User: A tryptophan sits on a loop of the target, a bleomycin resistance protein from Bacteroidota, at the site where a 68-residue minibinder is modelled.

Target: MLTSVVPKLPFINKQETVNFYVNQLGFTLRSDYGDYLIMDKDGVELHFFSFPTIVPAKSDFMIYVRVDSDIESLFEKCRQGSSAVKIISRLESKPWGQKEFAIADPNGTCLTFGEAYS

Starting binder: QERMVAKELVKAESDVYEAYKNGEADEKLLALAKKYRQQASRLPFLADFFRILIPLLKKAIKKKKAAQ

Predicted complex (target, then binder):
């Protein structure tokens, strides 16, 4: 029986990455091992490893985050956030049964958020 | 570089779908969606988004021609 999965994502600048996930997205920094970080929110756990040579514009790192309710408020917080939050696609109801939006973190990782609609 | 990165394909899908929803489906948009599907071939899950959109565009174009 599998119990969970934890994405491992790159970071370049620790403070910039922590500020993005903690202050913009509401994560909690649980552990800081210098070159490895652990953050969580609402039972979603993310790990971050130091990757100072990544090129954000060319990164294919990506995760899909399921949202159980009120994705509109989450999107609005991202839209009204600092200029460091890059909106890749705005909130939209898709023909595959999900209301979705996507953002890029400072390291070029694409985060897509999706809430099922009916 | 001809290869689009994954987040560029996410944006491209969003732009095509928005144009479709705004009633802007035409042969240029259909050709663009087919091009993006081909560019997404190494990322099949992203190519599948365009696979879903292409029939919607074809229907919308056909409906516009019938109404003229």
């Amino acid at each position: 029986m599998l119990t969970s999965v934890v994405p491992k994502l790159p970071f370049i600048n620790k403070q910039e990455t922590v500020n993005f996930y903690v202050n913009q997205l509401g994560f909690t920094l649980r552990s800081d091992y210098g070159d490895y970080l652990i953050m969580d929110k609402d039972g979603v756990e993310l790990h971050f490893f130091s990757f100072p040579t990544i090129v954000p514009a060319k990164s294919d790192f990506m995760i899909y985050v399921r949202v159980d309710s009120d994705i509109e408020s989450l999107f609005e917080k991202c839209r009204q956030g600092s200029s460091a939050v890059k909106i890749i696609s705005r909130l939209e109801s898709k023909p595959w049964g999900q209301k979705e939006f996507a953002i890029a973190d400072p390291n070029g990782t694409c985060l897509t958020f999706g809430e099922a609609y009916s | 570089q001809e290869r689009m990165v994954a987040k560029e394909l996410v944006k491209a899908e969003s732009d095509v779908y928005e144009a479709y929803k705004n009633g802007e489906a035409d042969e240029k948009l259909l050709a663009l969606a087919k091009k993006y599907r081909q560019q997404a071939s190494r990322l099949p899950f992203l190519a599948d988004f365009f696979r879903i959109l292409i029939p919607l565009l074809k229907k919308a174009i056909k409906k516009k021609k019938a109404a003229q």

How does the binder sit there?

Model: All structures and binding changes here come from computation, not from experiment. The binder's first and third helices meet the target around that tryptophan, Trp96. Each step is compared with the parent sequence, the best design so far.

User: Take K11R with K21A. In the first helix, Lys11 rests on the target's Ile88, and Lys21 forms a salt bridge with its Glu92. What happens?

Model: Predicted affinity falls, and the complex has no reliable pose. Alanine cannot keep the salt bridge, but either mutation could be responsible.

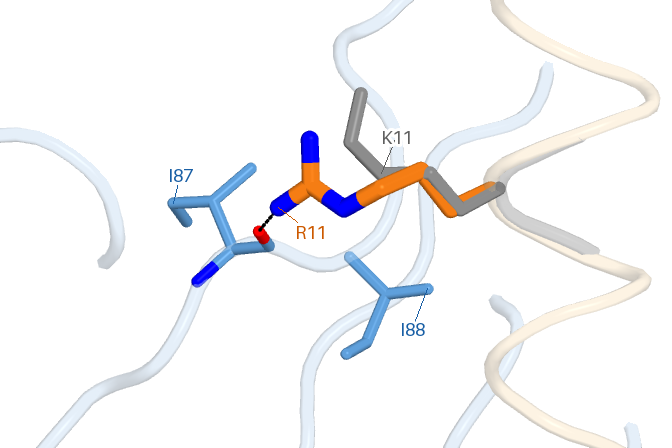
K11R near target Ile87 and Ile88, with the old side chain gray, the new one orange and target residues blue. Here and below, any dashes link polar atoms that lie close in one sampled model; the text counts only contacts that most of the models share.

User: And K11P with E18I? Lys11 touches Ile88, while the binder's Glu18 pairs with target Arg90.

Model: Predicted binding is much weaker, with no dependable placement. Proline may disrupt the helix and isoleucine removes a charge pair, though their effects can't be separated.

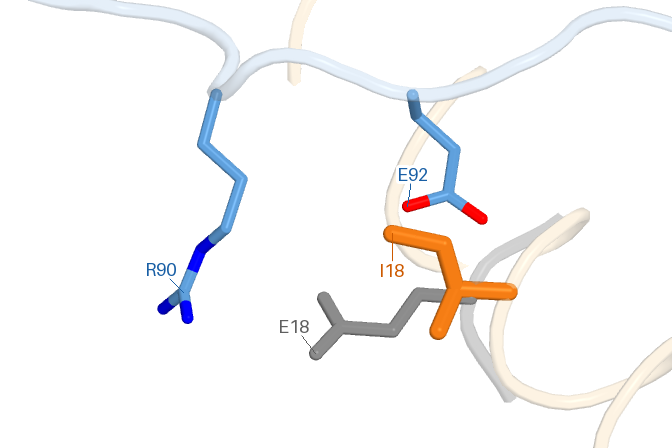
E18I near target Arg90 and Glu92.

User: What about S14F? This first-helix serine lies against the target's Ser89.

Model: Predicted affinity barely moves. Phenylalanine reaches Ser89, Arg90 and Glu92, while binder Glu18 ends up near the like-charged Glu92. The ring seems to fit but gain little on this polar surface.

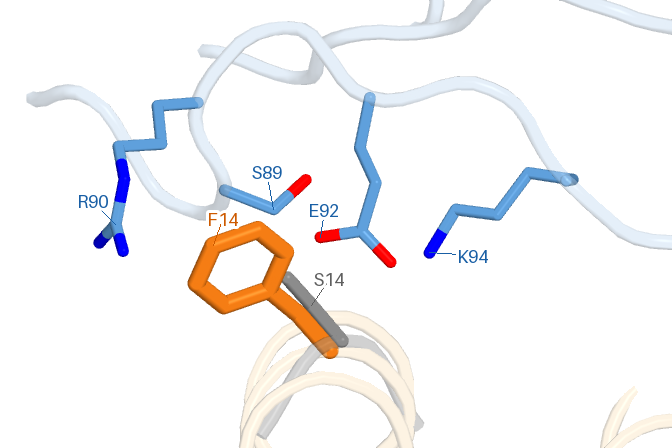
S14F beside target Ser89, Arg90, Glu92 and Lys94.

User: How do R3Q and L56T fare? Arg3, in the binder's opening loop, has no lasting contact, and Leu56, in its third helix, leans on target Pro95.

Model: The pair is predicted to bind worse, and its position is uncertain. Small, polar threonine may cover the proline poorly, but R3Q could also contribute.

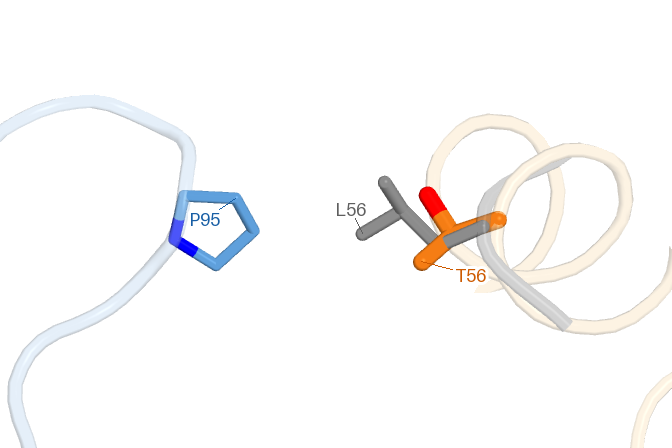
L56T near target Pro95.

User: And L56I, at that same contact with Pro95?

Model: Predicted binding is about the same. Isoleucine still touches Pro95, so another nonpolar side chain of this size apparently serves.

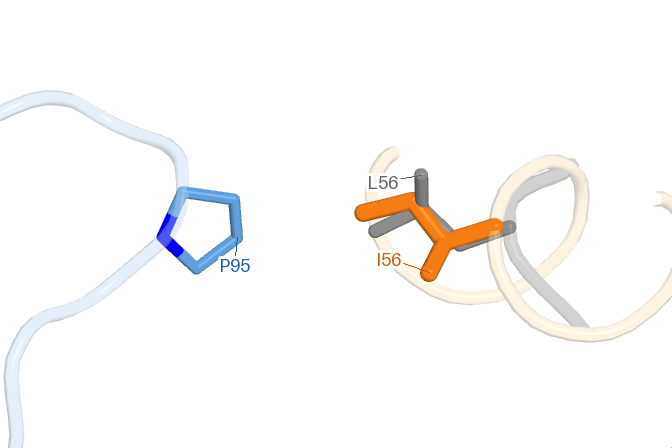
L56I beside target Pro95.

User: Consider K7L. In the first helix, Lys7 hydrogen-bonds to the target backbone at Pro56, Ser59 and Gly108, and lies against Ile88, Gly108 and Cys110.

Model: Predicted affinity falls, and no trustworthy pose emerges. Leucine offers a nonpolar surface but no amino group, so the likely cost is the lost hydrogen bonds to backbone oxygens.

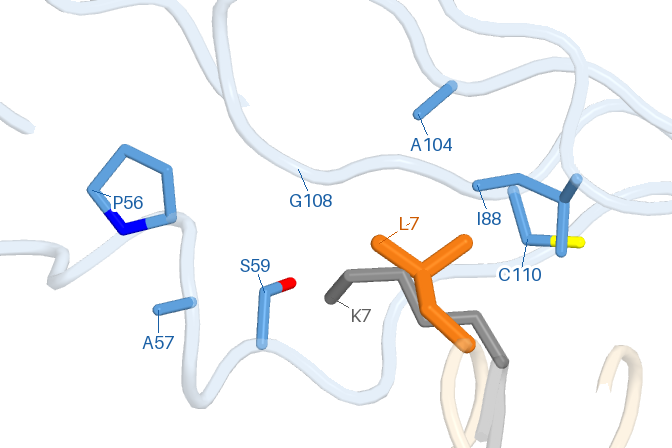
K7L among target Pro56, Ala57, Ser59, Ile88, Ala104, Gly108 and Cys110.

User: What of F49K with P55V, both in the third helix? Phe49 rests on the target's Trp96, and Pro55 makes no regular contact.

Model: Predicted binding is stronger, and this becomes the parent sequence. Lys49 still lies on Trp96, binder Ile52 slips off it, and Val55 stays clear of the target. Lysine can sit well against an aromatic ring, and removing proline may steady the helix, so neither earns sole credit.

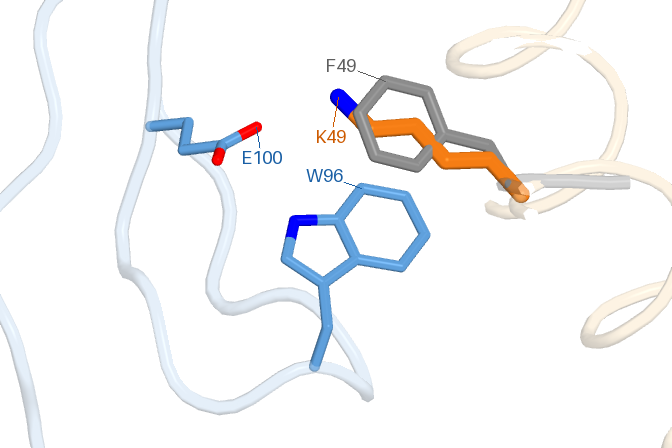
F49K beside target Trp96 and Glu100.

User: Now K7S with E18M. Lys7 holds those backbone hydrogen bonds, and Glu18 pairs with Arg90.

Model: This variant is predicted to bind far worse and has no convincing pose. Serine is probably too short to reach Lys7's partners, and methionine's lack of charge may add to the loss.

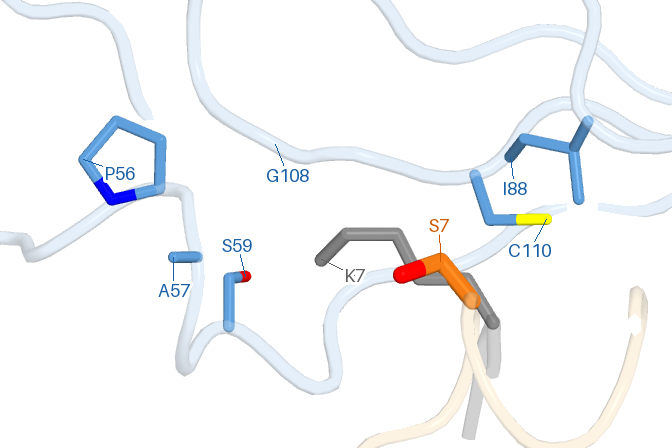
K7S near target Pro56, Ala57, Ser59, Ile88, Gly108 and Cys110.

User: And K7R with K11N? Lys7 has the same partners, while Lys11 now only grazes Ile88.

Model: Predicted affinity drops sharply, leaving the pose unresolved. Arginine keeps the charge, but its broad, flat tip may not fit where lysine's does. Asparagine, a poor helix former, could share the blame.

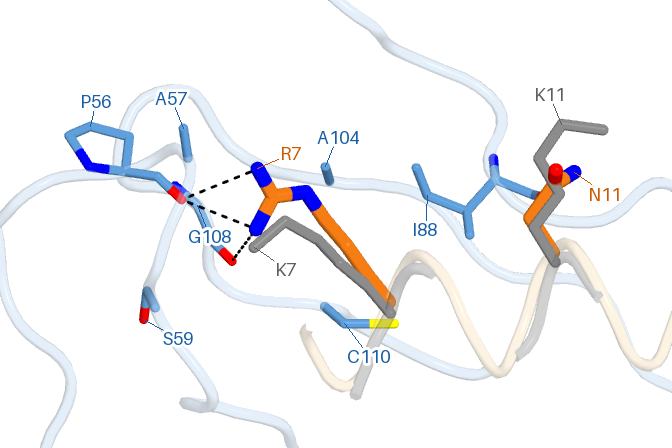
K7R and K11N, with target Pro56, Ala57, Ser59, Ile88, Ala104, Gly108 and Cys110.

User: How about E18R with K58E? Glu18 pairs with Arg90, and the binder's own Lys58, in the third helix, has no stable contact.

Model: Predicted affinity rises, and both mutations join the parent sequence. Arg18 forms a salt bridge with Glu92 and touches Arg90 despite their like charges, while binder Lys21 stops packing against Glu92. Glu58 makes no steady contact. The new salt bridge is a plausible cause, but K58E could help indirectly.

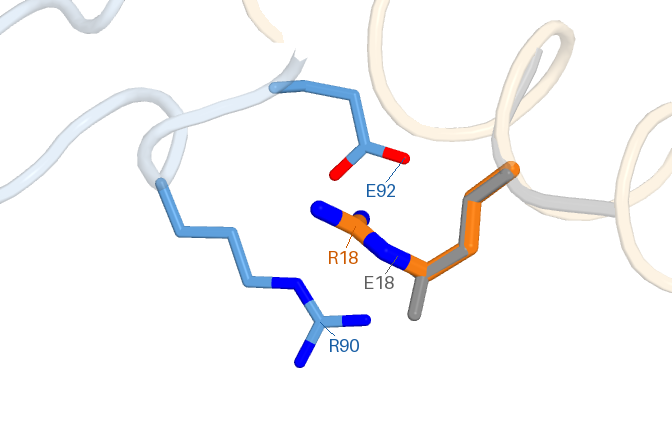
E18R beside target Arg90 and Glu92.

User: What do A6R and K21Y do? In the first helix, Ala6 touches target Met62 and hydrogen-bonds through its backbone to Asp60. Lys21 still pairs with Glu92.

Model: Predicted binding is far weaker. Arg6 keeps alanine's contacts and also presses on Asp60, which loses a salt bridge with binder Arg42. Tyr21 finds no lasting partner. Binder Ser14 gains a hydrogen bond to Glu92, while Glu13 nears the target's like-charged Glu100. Crowding at Asp60 and the lost charge pairs may all matter.

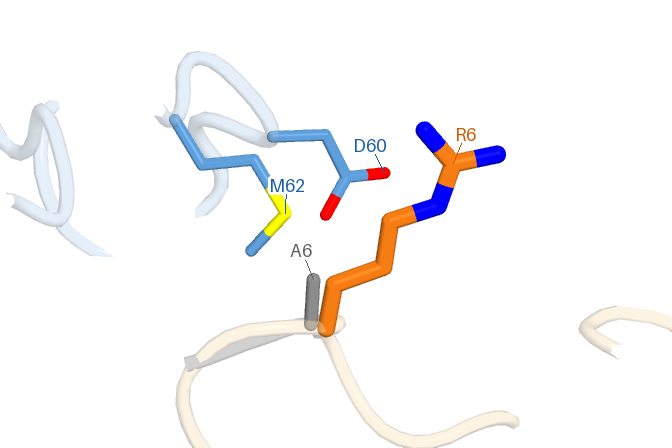
A6R beside target Asp60 and Met62.

User: And D48E? Asp48, in the third helix, has no persistent target contact.

Model: Predicted affinity is essentially unchanged. Glutamate keeps the charge and finds no partner either, which probably explains why.

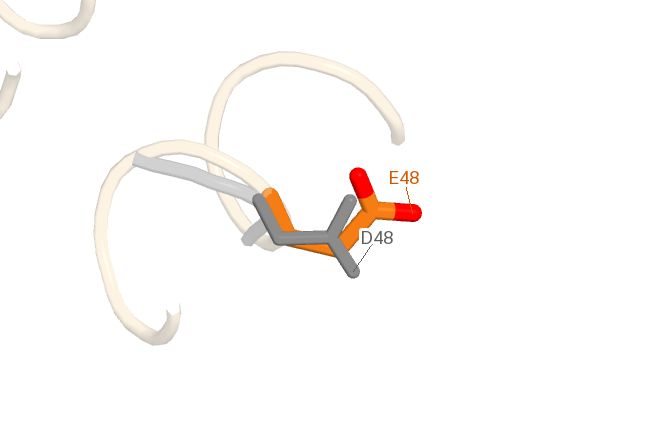
D48E, with no target residue close enough to draw.

User: Take L53W. Leu53, also in the third helix, makes no consistent contact with the target.

Model: The design is predicted to bind better and becomes the parent sequence. Trp53 reaches Pro95, and an aromatic face against a proline ring likely explains the gain. The first helix adjusts too: Lys11 settles on Ile88, and Glu13 packs on Lys94 while nearing the like-charged Glu92. Tyr17 leaves Pro95, Arg18 stops packing on Arg90, and Lys21 loses its salt bridge.

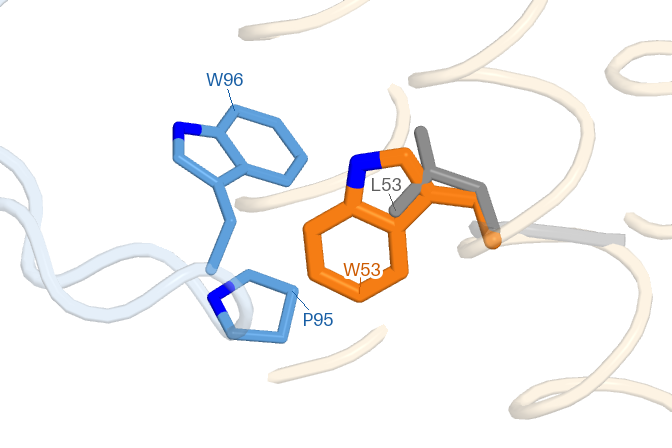
L53W beside target Pro95 and Trp96.

User: What about K35Y, in the second helix, together with D48E? Neither old residue holds on to the target.

Model: Predicted binding stays about level. Neither new side chain engages the target. Binder Lys49 gains a salt bridge with Glu100 and Tyr17 stops packing on Ser93, shifts that may cancel or simply be minor.

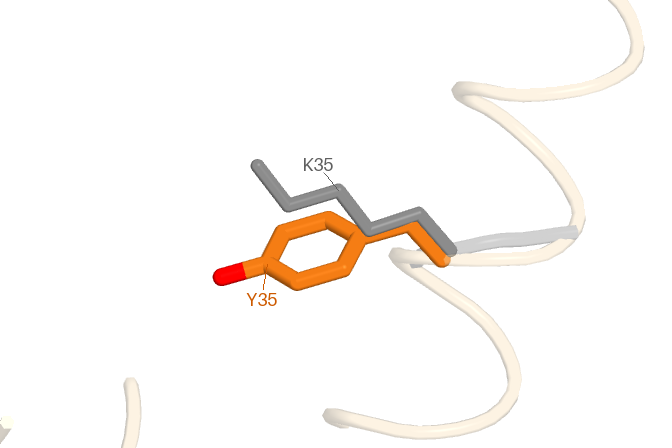
K35Y, with no target residue near enough to show.

User: Consider Y17K with F45M. The binder's Tyr17 lies along Glu92, Ser93 and Lys94 and hydrogen-bonds to the Ser93 backbone. Phe45, in its third helix, rests on Met62.

Model: Predicted affinity falls steeply, and the binder can't be placed reliably. Flexible chains replace both aromatic rings, probably loosening the fit, but which loss matters more is unclear.

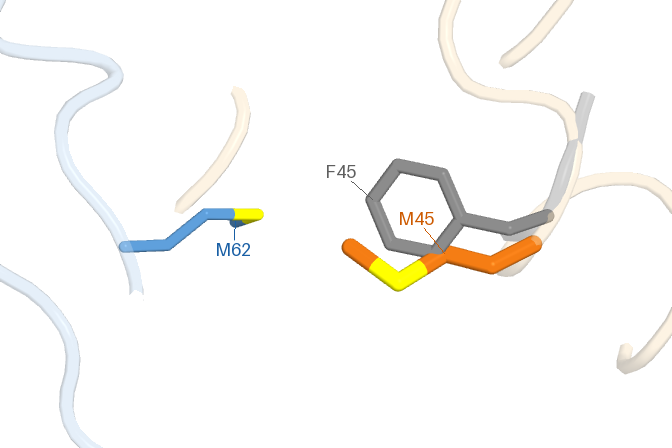
F45M near target Met62, with the variant overlaid on the parent's pose.

User: And E13S? This first-helix glutamate touches the target's Lys94 and Trp96, forms a salt bridge with Lys94, and sits near the like-charged Glu92.

Model: Predicted binding is much weaker. Ser13 has no steady contact, Lys11 leaves Ile88, and Ser14 loses its contacts with Ser89 and Glu92. Tyr17 returns to Pro95, Arg18 to Arg90 and Lys21 to Glu92, without making up the loss. Glutamate's reach and charge appear to outweigh any repulsion from Glu92.

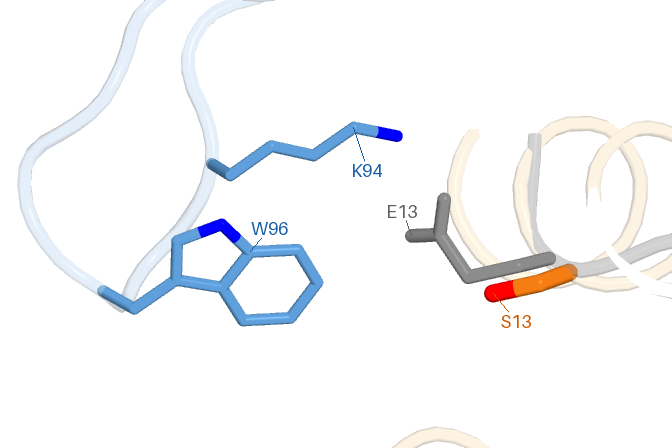
E13S near target Lys94 and Trp96.

User: Which design comes out best?

Model: The one carrying E18R, F49K, L53W, P55V and K58E. It is predicted to bind far better than the starting binder, with a confidently modelled interface.

Final binder: QERMVAKELVKAESDVYRAYKNGEADEKLLALAKKYRQQASRLPFLADKFRIWIVLLEKAIKKKKAAQ

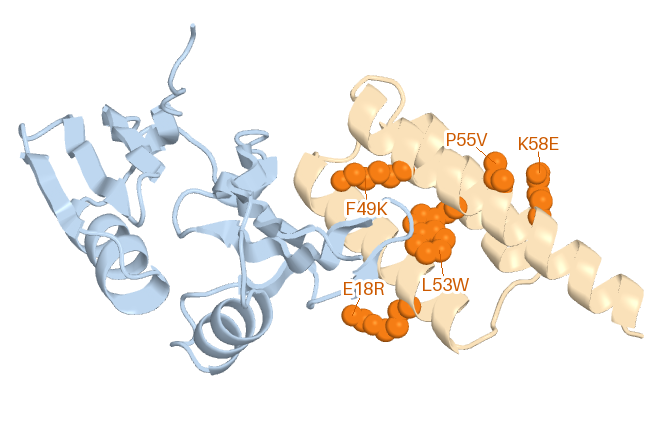
The whole final complex, with the target pale blue, the binder pale orange and side chains that differ from the start as orange spheres.

User: So what does this target want from a binder?

Model: The predictions favor lysine at binder position 7, reaching the target's backbone oxygens, and glutamate at 13, against Lys94 and Trp96. Target Pro95 suits nonpolar cover, with tryptophan at 53 and leucine or isoleucine at 56.

Paired mutations give less certain support to aromatic rings at 17 and 45, arginine at 18 facing Glu92, lysine at 49 over Trp96, valine rather than proline at 55, and a small residue at 6.

The predictions argue against replacing Lys7 or shortening Glu13 and, more tentatively, against proline in the first helix or a polar residue at 56. They show no benefit from phenylalanine at 14 or from the mutations tried at 35 and 48.